# Shaping a nanobody against poly [ADP-ribose] polymerase

The target is a mammalian poly [ADP-ribose] polymerase, or one domain of it, from a family known for attaching ADP-ribose to proteins. The site combines a helical face with neighboring loops and strands, and the binder is a 114-residue nanobody. All structures and binding outcomes here are computational estimates, and none has been measured.

Target sequence: MKKREITISPTFQSTSPQNAFSGHSRQPPIIFGESTRTKDHYLPSTDCSSERQNCTWETGKTNKQDKERRDNIPEYWADMNQQLFCVIQLQPGQSEYESVKHRFSQTCLSYRIEKIERIQNEFLWQTYQIKKKHMDMKNGHTNNEKILFHGTDADSVPHVNQHGFNRSYAGKNAVAHGKGTYFAVDAKYSADDTYSRPDSNGRKHIYVVRVLTGVYTLGHKGLITPPSKNPYNPTDLFDSVTDNIQHPKLFVVFFDNQAYPEYLITFRC

Starting nanobody: QVQLQESGGGLVQAGGSLRLSCAASGSIDSDSIMGWYRQAPGKQREFVAISDSDSTTYAGSVKGRFTISRDNAKNTVYLQMNSLEPEDTAVYYCNVFNLYNDYWGQGTQVTVSA

Folding the sequences together gives this model.
């Protein structure tokens, strides 16, 4: 019997964002206007005095508002019919199905996929996208998102579908790199029974997750937030931590809305 | 926003080769998944091959005969089709899937005569 404790990594930092939010008026000024050119970052605060003149959504951005509105909710999402979230089973042969299968199978060829489901949770999606925009602006680039894996047990699935990886997602977890939520680079890592514990029918569960890893550093035991980037500015934290900077196998995030559980793969050996 | 143009289809005898190209116009993230699907008359569209930035995956029926490649600088994906058989006759569709959109080309006809 291989029953093991399930490592559920609580989202430790969910209430600590007071420091992150207390300076909202100090965010790089997206100058008052609509977020034209939001795929590209808006102009910096130096435009405040002449902002209305310099805050033009310039060249190549004529469709920016329409594109951003459509890109905010994926075009392939099913109608939610006023539901808070929906779980949509994908069909083999669909580009979405094959794309998710491709990512999983790179390290998990020996497993049999029973189904792939898309999680449509508009509130979680919107808050994740807002966090992403903020991180893109803070870091000065858009390379802040990774597609990672998270194995879990069947009992956790309803909670994650409805609430994501928030601090109410409590449990025993690995702590070697900090007390946050752990995501694997390779599906094979998450497919281990320790993380994707088989249910009574032998079914295992892995989420394919969008994760805002941003600017990251090495993790260590005892962390409850990422370390600061600079000891002389202790509120300027890294976005996440990893087990190895050069060859990451894991990332750990500590803040709410830093991960979106986009797909659930149900599989077996 | 993204438009896909396939080219390179045509008529070829069994055992021959064709190379399909798909050029994407517009902005495509470098980590988008690009691929090829095909639909034979009276059949459902089926997966052929996909590529991300580092990896490729093939349908079993084409593995070893078809090769997908991409040129990220040109936003172009290619399908080299060798050892073609009449069963490969189909309309071949280019696809780009990213985190927000699922783009499709209009398709290019490939006909493999016996």
């Amino acid at each position: 019997m291989k029953k093991r404790e399930i490592t559920i990594s609580p989202t430790f930092q969910s209430t600590s964002p007071q420091n992150a939010f207390s300076g909202h008026s100090r965010q790089p000024p997206i100058i008052f206007g609509e977020s034209t050119r939001t795929k590209d970052h808006y102009l910096p605060s130096t435009d405040c005095s002449s902002e209305r003149q310099n805050c033009t959504w310039e060249t190549g951005k004529t469709n920016k508002q329409d594109k951003e509105r459509r890109d905010n909710i994926p075009e392939y999402w099913a109608d939610m019919n006023q539901q808070l979230f929906c779980v949509i089973q994908l069909q083999p042969g669909q580009s979405e199905y094959e794309s998710v299968k491709h990512r999983f199978s790179q390290t998990c060829l020996s497993y049999r996929i029973e189904k792939i489901e898309r999680i449509q949770n508009e509130f979680l999606w919107q808050t994740y996208q807002i966090k992403k925009k903020h991180m893109d602006m803070k870091n000065g680039h858009t390379n802040n998102e990774k597609i990672l894996f998270h194995g879990t047990d069947a009992d956790s699935v309803p909670h994650v579908n409805q609430h994501g990886f928030n601090r109410s997602y409590a449990g025993k977890n690995a702590v070697a790199h900090g007390k946050g939520t752990y995501f694997a680079v390779d599906a094979k890592y998450s497919a281990d029974d320790t993380y994707s514990r088989p249910d009574s029918n032998g079914r295992k569960h892995i989420y394919v997750v969008r994760v805002l890893t941003g600017v990251y550093t090495l993790g260590h035991k005892g962390l409850i937030t990422p370390p600061s980037k600079n000891p002389y500015n202790p509120t300027d934290l890294f976005d996440s931590v990893t087990d190895n900077i050069q060859h990451p196998k894991l990332f750990v995030v500590f803040f709410d809305n830093q991960a979106y559980p986009e797909y659930l793969i149900t599989f077996r050996c | 926003q993204v438009q896909l143009q396939e080219s390179g289809g045509g008529l070829v005898q069994a055992g021959g080769s064709l190379r399909l190209s798909c050029a994407a116009s517009g902005s495509i993230d470098s980590d988008s998944i690009m691929g090829w699907y095909r639909q034979a008359p009276g059949k459902q569209r089926e997966f052929v091959a996909i590529s991300d930035s580092d990896s490729t995956t093939y349908a079993g029926s084409v593995k070893g005969r078809f090769t997908i490649s991409r040129d990220n600088a040109k936003n172009t994906v290619y399908l080299q089709m060798n050892s073609l058989e009449p069963e490969d006759t189909a309309v071949y569709y280019c696809n780009v899937f990213n985190l927000y959109n699922d783009y499709w080309g209009q398709g290019t006809q490939v006909t493999v005569s016996a």

Numbering runs sequentially along each chain, with no antibody scheme applied. Each variant is built on the working design, the best so far, and compared with it.

## CDR1, CDR2 and the target helix

We begin with S27T in CDR1 and I50S in CDR2. The binder's S27 has no consistent contact with the target, while I50 rests against the target's H102. The variant ranks far lower, and no reliable bound arrangement emerges. Serine is much smaller and more polar than isoleucine, so it may leave the histidine ring without a supporting surface, though this pair cannot separate the two substitutions.

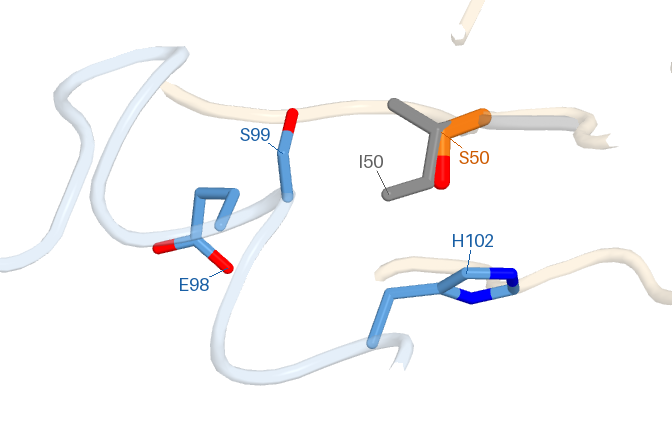
I50S near target E98, S99 and H102, overlaid on the earlier pose, with the old side chain gray, the new one orange and target residues blue. Only one of the repeated predictions is pictured each time, with dashes for its possible hydrogen bonds; the discussion ignores those that don't recur across predictions.

Next comes S27T alone, adding a methyl group to that noncontacting serine. Predicted binding is about the same, and the working design stays. The pose shifts, but the threonine also makes no lasting contact. That points to I50S as the likely source of the previous drop.

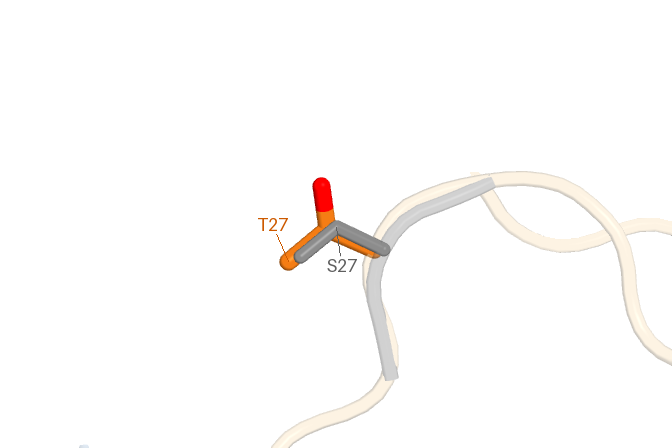
S27T, with the old binder overlaid on the new pose and no target residue near enough to draw.

I33Y and S55I change both loops. In CDR1, I33 lies against the target's S99, and in CDR2, S55 touches and hydrogen-bonds to the target's Q106. The pair is predicted to weaken binding severely, and the complex cannot be modeled with confidence. Tyrosine may be too bulky beside the helix, and isoleucine has no hydroxyl to offer the glutamine. Either could be responsible.

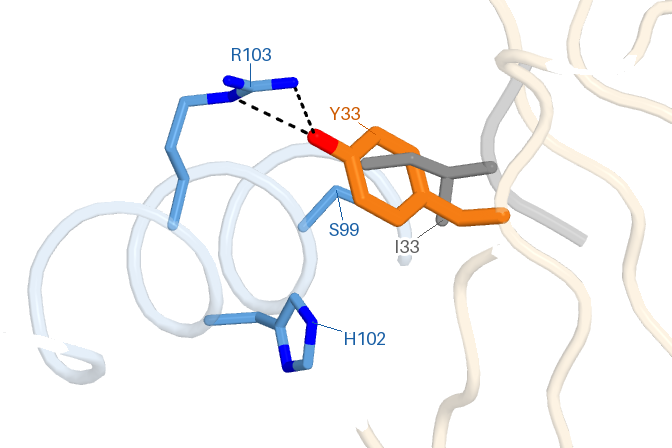
I33Y beside target S99, H102 and R103.

I33G, on its own, removes the side chain that meets target S99. Predicted binding is far weaker, again without a dependable pose. Glycine both gives up a nonpolar surface and loosens the backbone, so the binder probably needs some bulk here to sit against the helix.

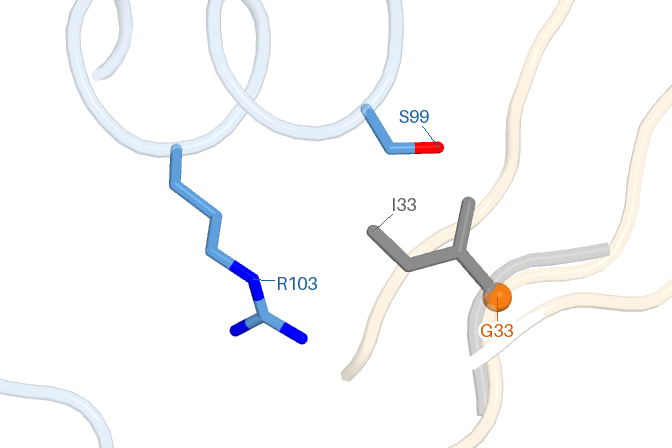
I33G near target S99 and R103, overlaid on the earlier pose.

D52Y and S55H bring rings into CDR2. The binder's D52 hydrogen-bonds to target H102, and S55 does the same with Q106. This variant is expected to be a much weaker binder, and its placement is uncertain. Both new side chains can form hydrogen bonds, but their polar atoms sit farther from the backbone, which may not suit a loop so close to the helix.

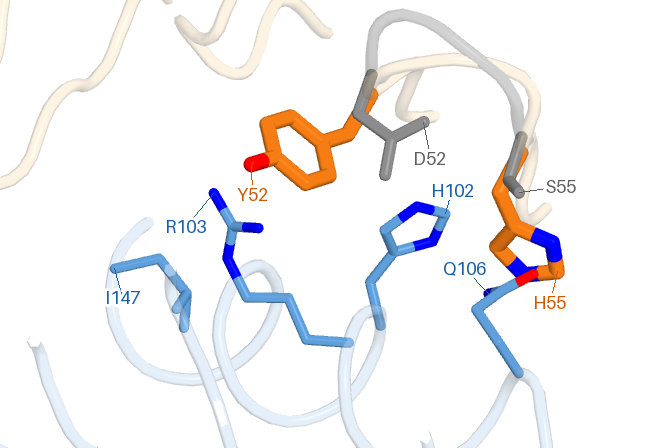
D52Y and S55H among target H102, R103, Q106 and I147, overlaid on the earlier pose.

Another variant combines I33L with N101S in CDR3. Beforehand, I33 contacts target S99 and N101 leans on target E75. It ranks higher and becomes the working design, carrying both substitutions forward.

L33 keeps the S99 contact and also reaches H102, the binder's I50 gains contact with S99, and S101 still meets E75. Leucine is the same size as isoleucine but branches farther out, which may fit the helix better while avoiding glycine's gap and tyrosine's bulk. Since the substitutions arrive together, neither can take the credit alone.

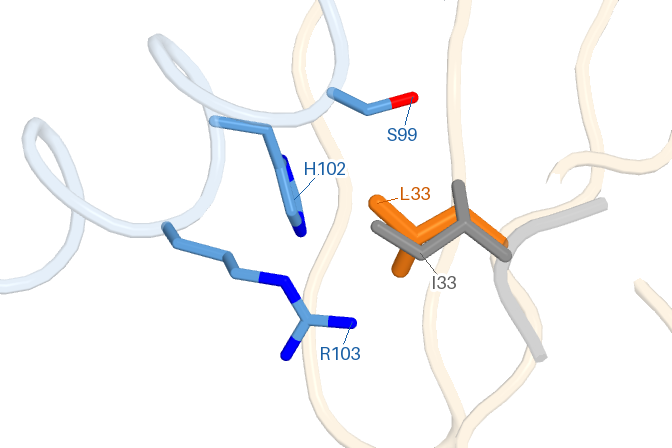
I33L next to target S99, H102 and R103.

## CDR3, from base to tip

N95F changes the base of CDR3, where the binder's N95 only grazes the target's S95. The substitution is predicted to destabilize the complex greatly, and no trustworthy pose is found. So faint a contact does not explain the result. A phenyl ring might crowd the interface or disturb the base of the loop.

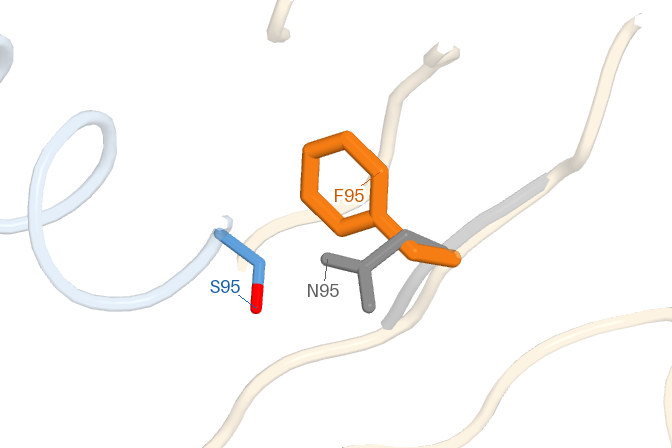
N95F near target S95, overlaid on the earlier pose.

Farther along CDR3 comes L99W. The binder's L99 lies against target I147 and R210, and its backbone hydrogen-bonds to Y76 and R210. Predicted binding is stronger, and W99 joins L33 and S101 in the working design.

The backbone bonds and the I147 contact persist. The tryptophan no longer leans on R210, but it reaches target V100, R103 and Y263. Next door, the binder's Y100 now lies against R210 and E145 and hydrogen-bonds to E145. The broad indole ring probably fills a largely nonpolar space between helix and strands that leucine only partly occupies.

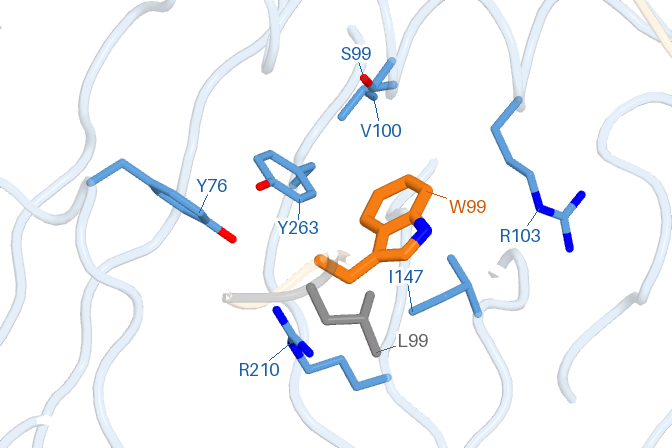
L99W surrounded by target Y76, S99, V100, R103, I147, R210 and Y263.

Y100L and D102S come as a pair in CDR3. The binder's Y100 rests against target W125, E145 and R210, hydrogen-bonds to Q129 and E145, and pairs backbone to backbone with E75. D102 hydrogen-bonds to target S95. The variant ranks lower and is set aside.

S102 preserves the bond to S95, whereas L100 is left touching only P74 and W125. Losing tyrosine's combination of a flat ring and a polar tip is the likelier cause, although the lost charge at binder position 102 could contribute.

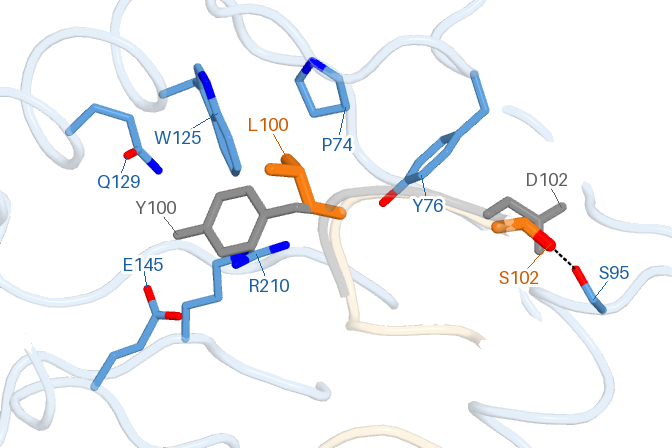
Y100L and D102S with target P74, Y76, S95, W125, Q129, E145 and R210.

## The CDR2 edge and the CDR3 loop

T57I alters the edge of CDR2, where the binder's threonine touches target H102 and hydrogen-bonds to both H102 and Q106. This single substitution is predicted to weaken binding sharply.

I57 still touches H102 but forms neither hydrogen bond, and the binder's S55 loses its snug fit against Q106. A new bond from D52 to Q106 apparently fails to compensate. Both threonine and isoleucine branch near the backbone, so the hydroxyl looks like the feature that matters.

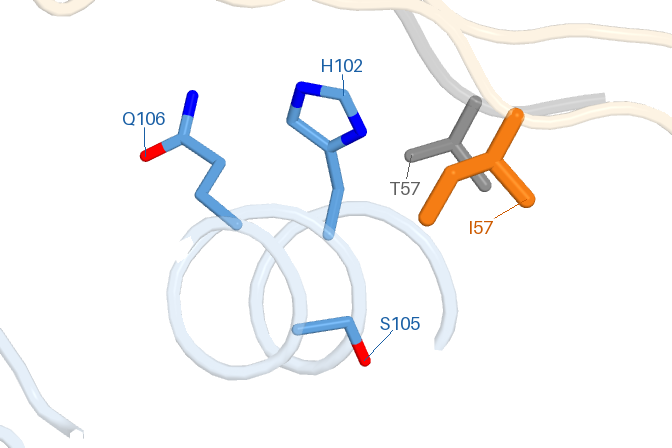
T57I beside target H102, S105 and Q106.

W99L and S101D return to CDR3. The binder's W99 contacts target V100, R103, I147 and Y263, with backbone bonds to Y76 and R210, while S101 just brushes E75 and Y76. Predicted binding is much weaker.

L99 touches E145, I147 and R210 and retains the backbone bond to R210, but not the one to Y76. D101 finds no steady partner, and Y100 loses its backbone pairing with E75. Along the helix, L33 gains R103, I50 trades S99 for E98, and S55 fits less closely against Q106. Giving up the indole probably explains part of the drop, while the aspartate's share is unclear.

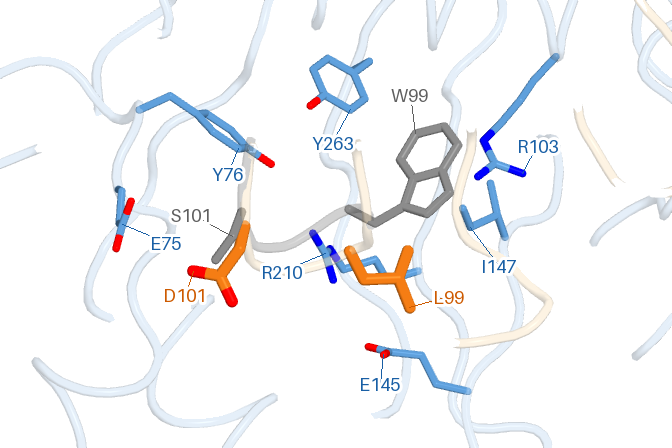
W99L and S101D among target E75, Y76, R103, E145, I147, R210 and Y263.

T57S is then paired with W99L. The binder's T57 bonds to target H102 and Q106, and W99 spans the space from V100 and R103 to I147 and Y263. This variant is expected to be a weaker binder, so the working design holds.

S57 reproduces threonine's contacts, consistent with the hydroxyl being the useful part. L99 keeps the backbone bonds, but its side chain meets only I147. Y100 loses its hold on E145, while S101 gains a hydrogen bond and closer contact with E75. The smaller residue at binder position 99 is the more plausible cause, though T57S is never tested alone.

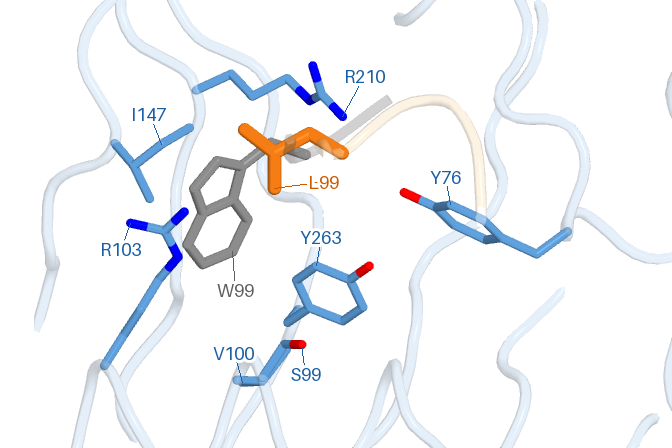
W99L with target Y76, S99, V100, R103, I147, R210 and Y263.

## The descending side of CDR3

S101Y and D102G replace the serine that skims target E75 and Y76 and the aspartate that bonds to target S95. Together they rank far lower.

The pose shifts, leaving Y101 faintly touching target P29 and G102 grazing Q27, P28 and P29. The bond to S95 disappears, as does Y100's backbone pairing with E75. Even CDR2 is affected: T57 loses its bond to Q106, and S55 its close fit there. A large ring next to a flexible glycine may reshape CDR3 enough to unseat the binder.

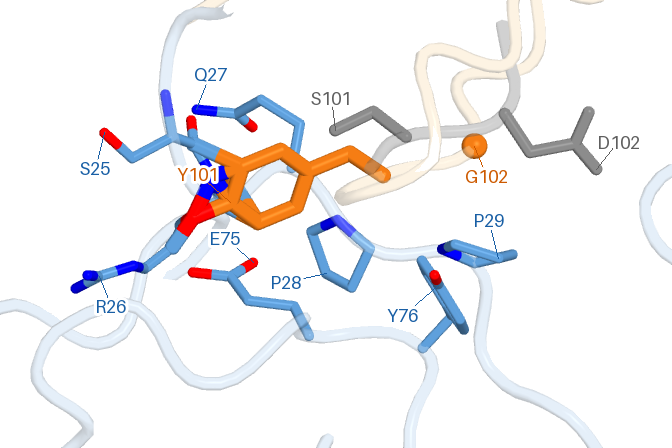
S101Y and D102G near target S25, R26, Q27, P28, P29, E75 and Y76.

S101D alone puts a negative charge where the binder's serine lightly touches target E75 and Y76. The ranking is essentially unchanged, and the working design keeps S101.

The pose shifts, D101 makes no consistent contact, and Y100's backbone bond to E75 is lost. That bond therefore seems dispensable here. The result also suggests that the earlier drop with W99L and S101D stems from W99L or from the combination.

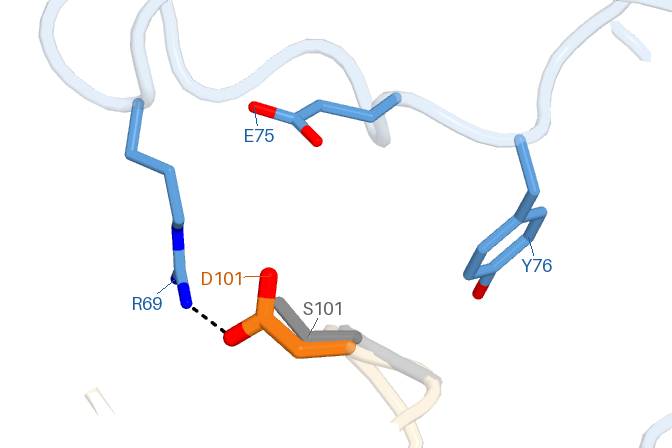
S101D near target R69, E75 and Y76.

N95S and Y100I alter the base and tip of CDR3. The binder's N95 scarcely meets the target's S95, while Y100 engages E75, W125, Q129, E145 and R210. The pair is predicted to destabilize the complex severely, leaving no credible pose. Like leucine, isoleucine lacks tyrosine's ring and hydroxyl. However, both variants that replace N95 also fare badly, so the cause could lie at either position.

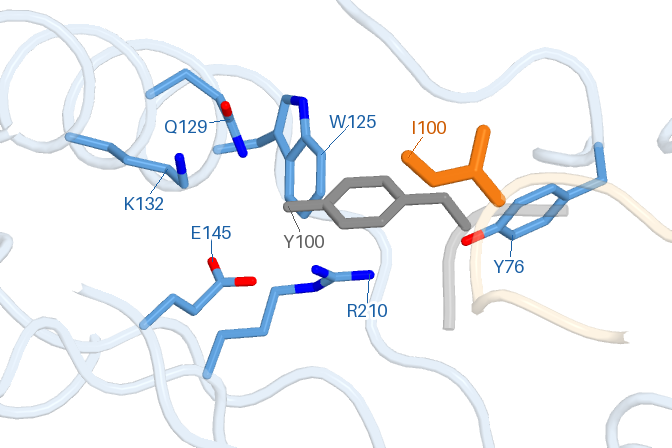
Y100I among target Y76, W125, Q129, K132, E145 and R210.

## What this target wants

The best design carries I33L, L99W and N101S. It ranks far higher than the starting nanobody, and its interface is predicted with confidence.

Final nanobody: QVQLQESGGGLVQAGGSLRLSCAASGSIDSDSLMGWYRQAPGKQREFVAISDSDSTTYAGSVKGRFTISRDNAKNTVYLQMNSLEPEDTAVYYCNVFNWYSDYWGQGTQVTVSA

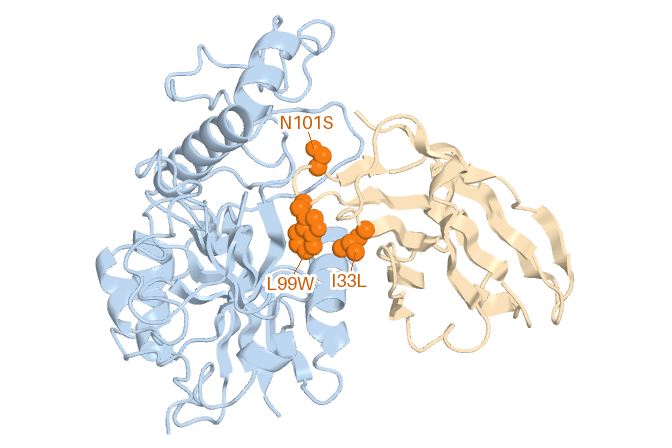
The final complex, with the target pale blue, the binder pale orange and side chains that differ from the start as orange spheres.

Along the target helix, the predictions favor medium-sized aliphatic side chains at binder positions 33 and 50, against target S99 and H102. Beside them, they favor compact polar residues, D52, S55 and T57, for hydrogen bonds to target H102 and Q106. The evidence for a hydroxyl is clearest at position 57.

In CDR3, they favor tryptophan at position 99, reaching target V100, R103, I147 and Y263, and tyrosine at position 100, lying against W125 and R210 while bonding to Q129 and E145. Position 102 can bond to target S95 with aspartate or serine, position 101 tolerates serine or aspartate, and N95 is safest left alone. The binder's F97 and framework residues Y37, F47 and W104 also line the interface but are untested.

The predictions argue against stripping the side chain at position 33, removing the hydroxyl at 57, or placing phenylalanine at 95. With less certainty, because the substitutions come in pairs, they also disfavor serine at 50, rings at 33, 52 and 55, aliphatic replacements for Y100, and tyrosine with glycine at 101 and 102.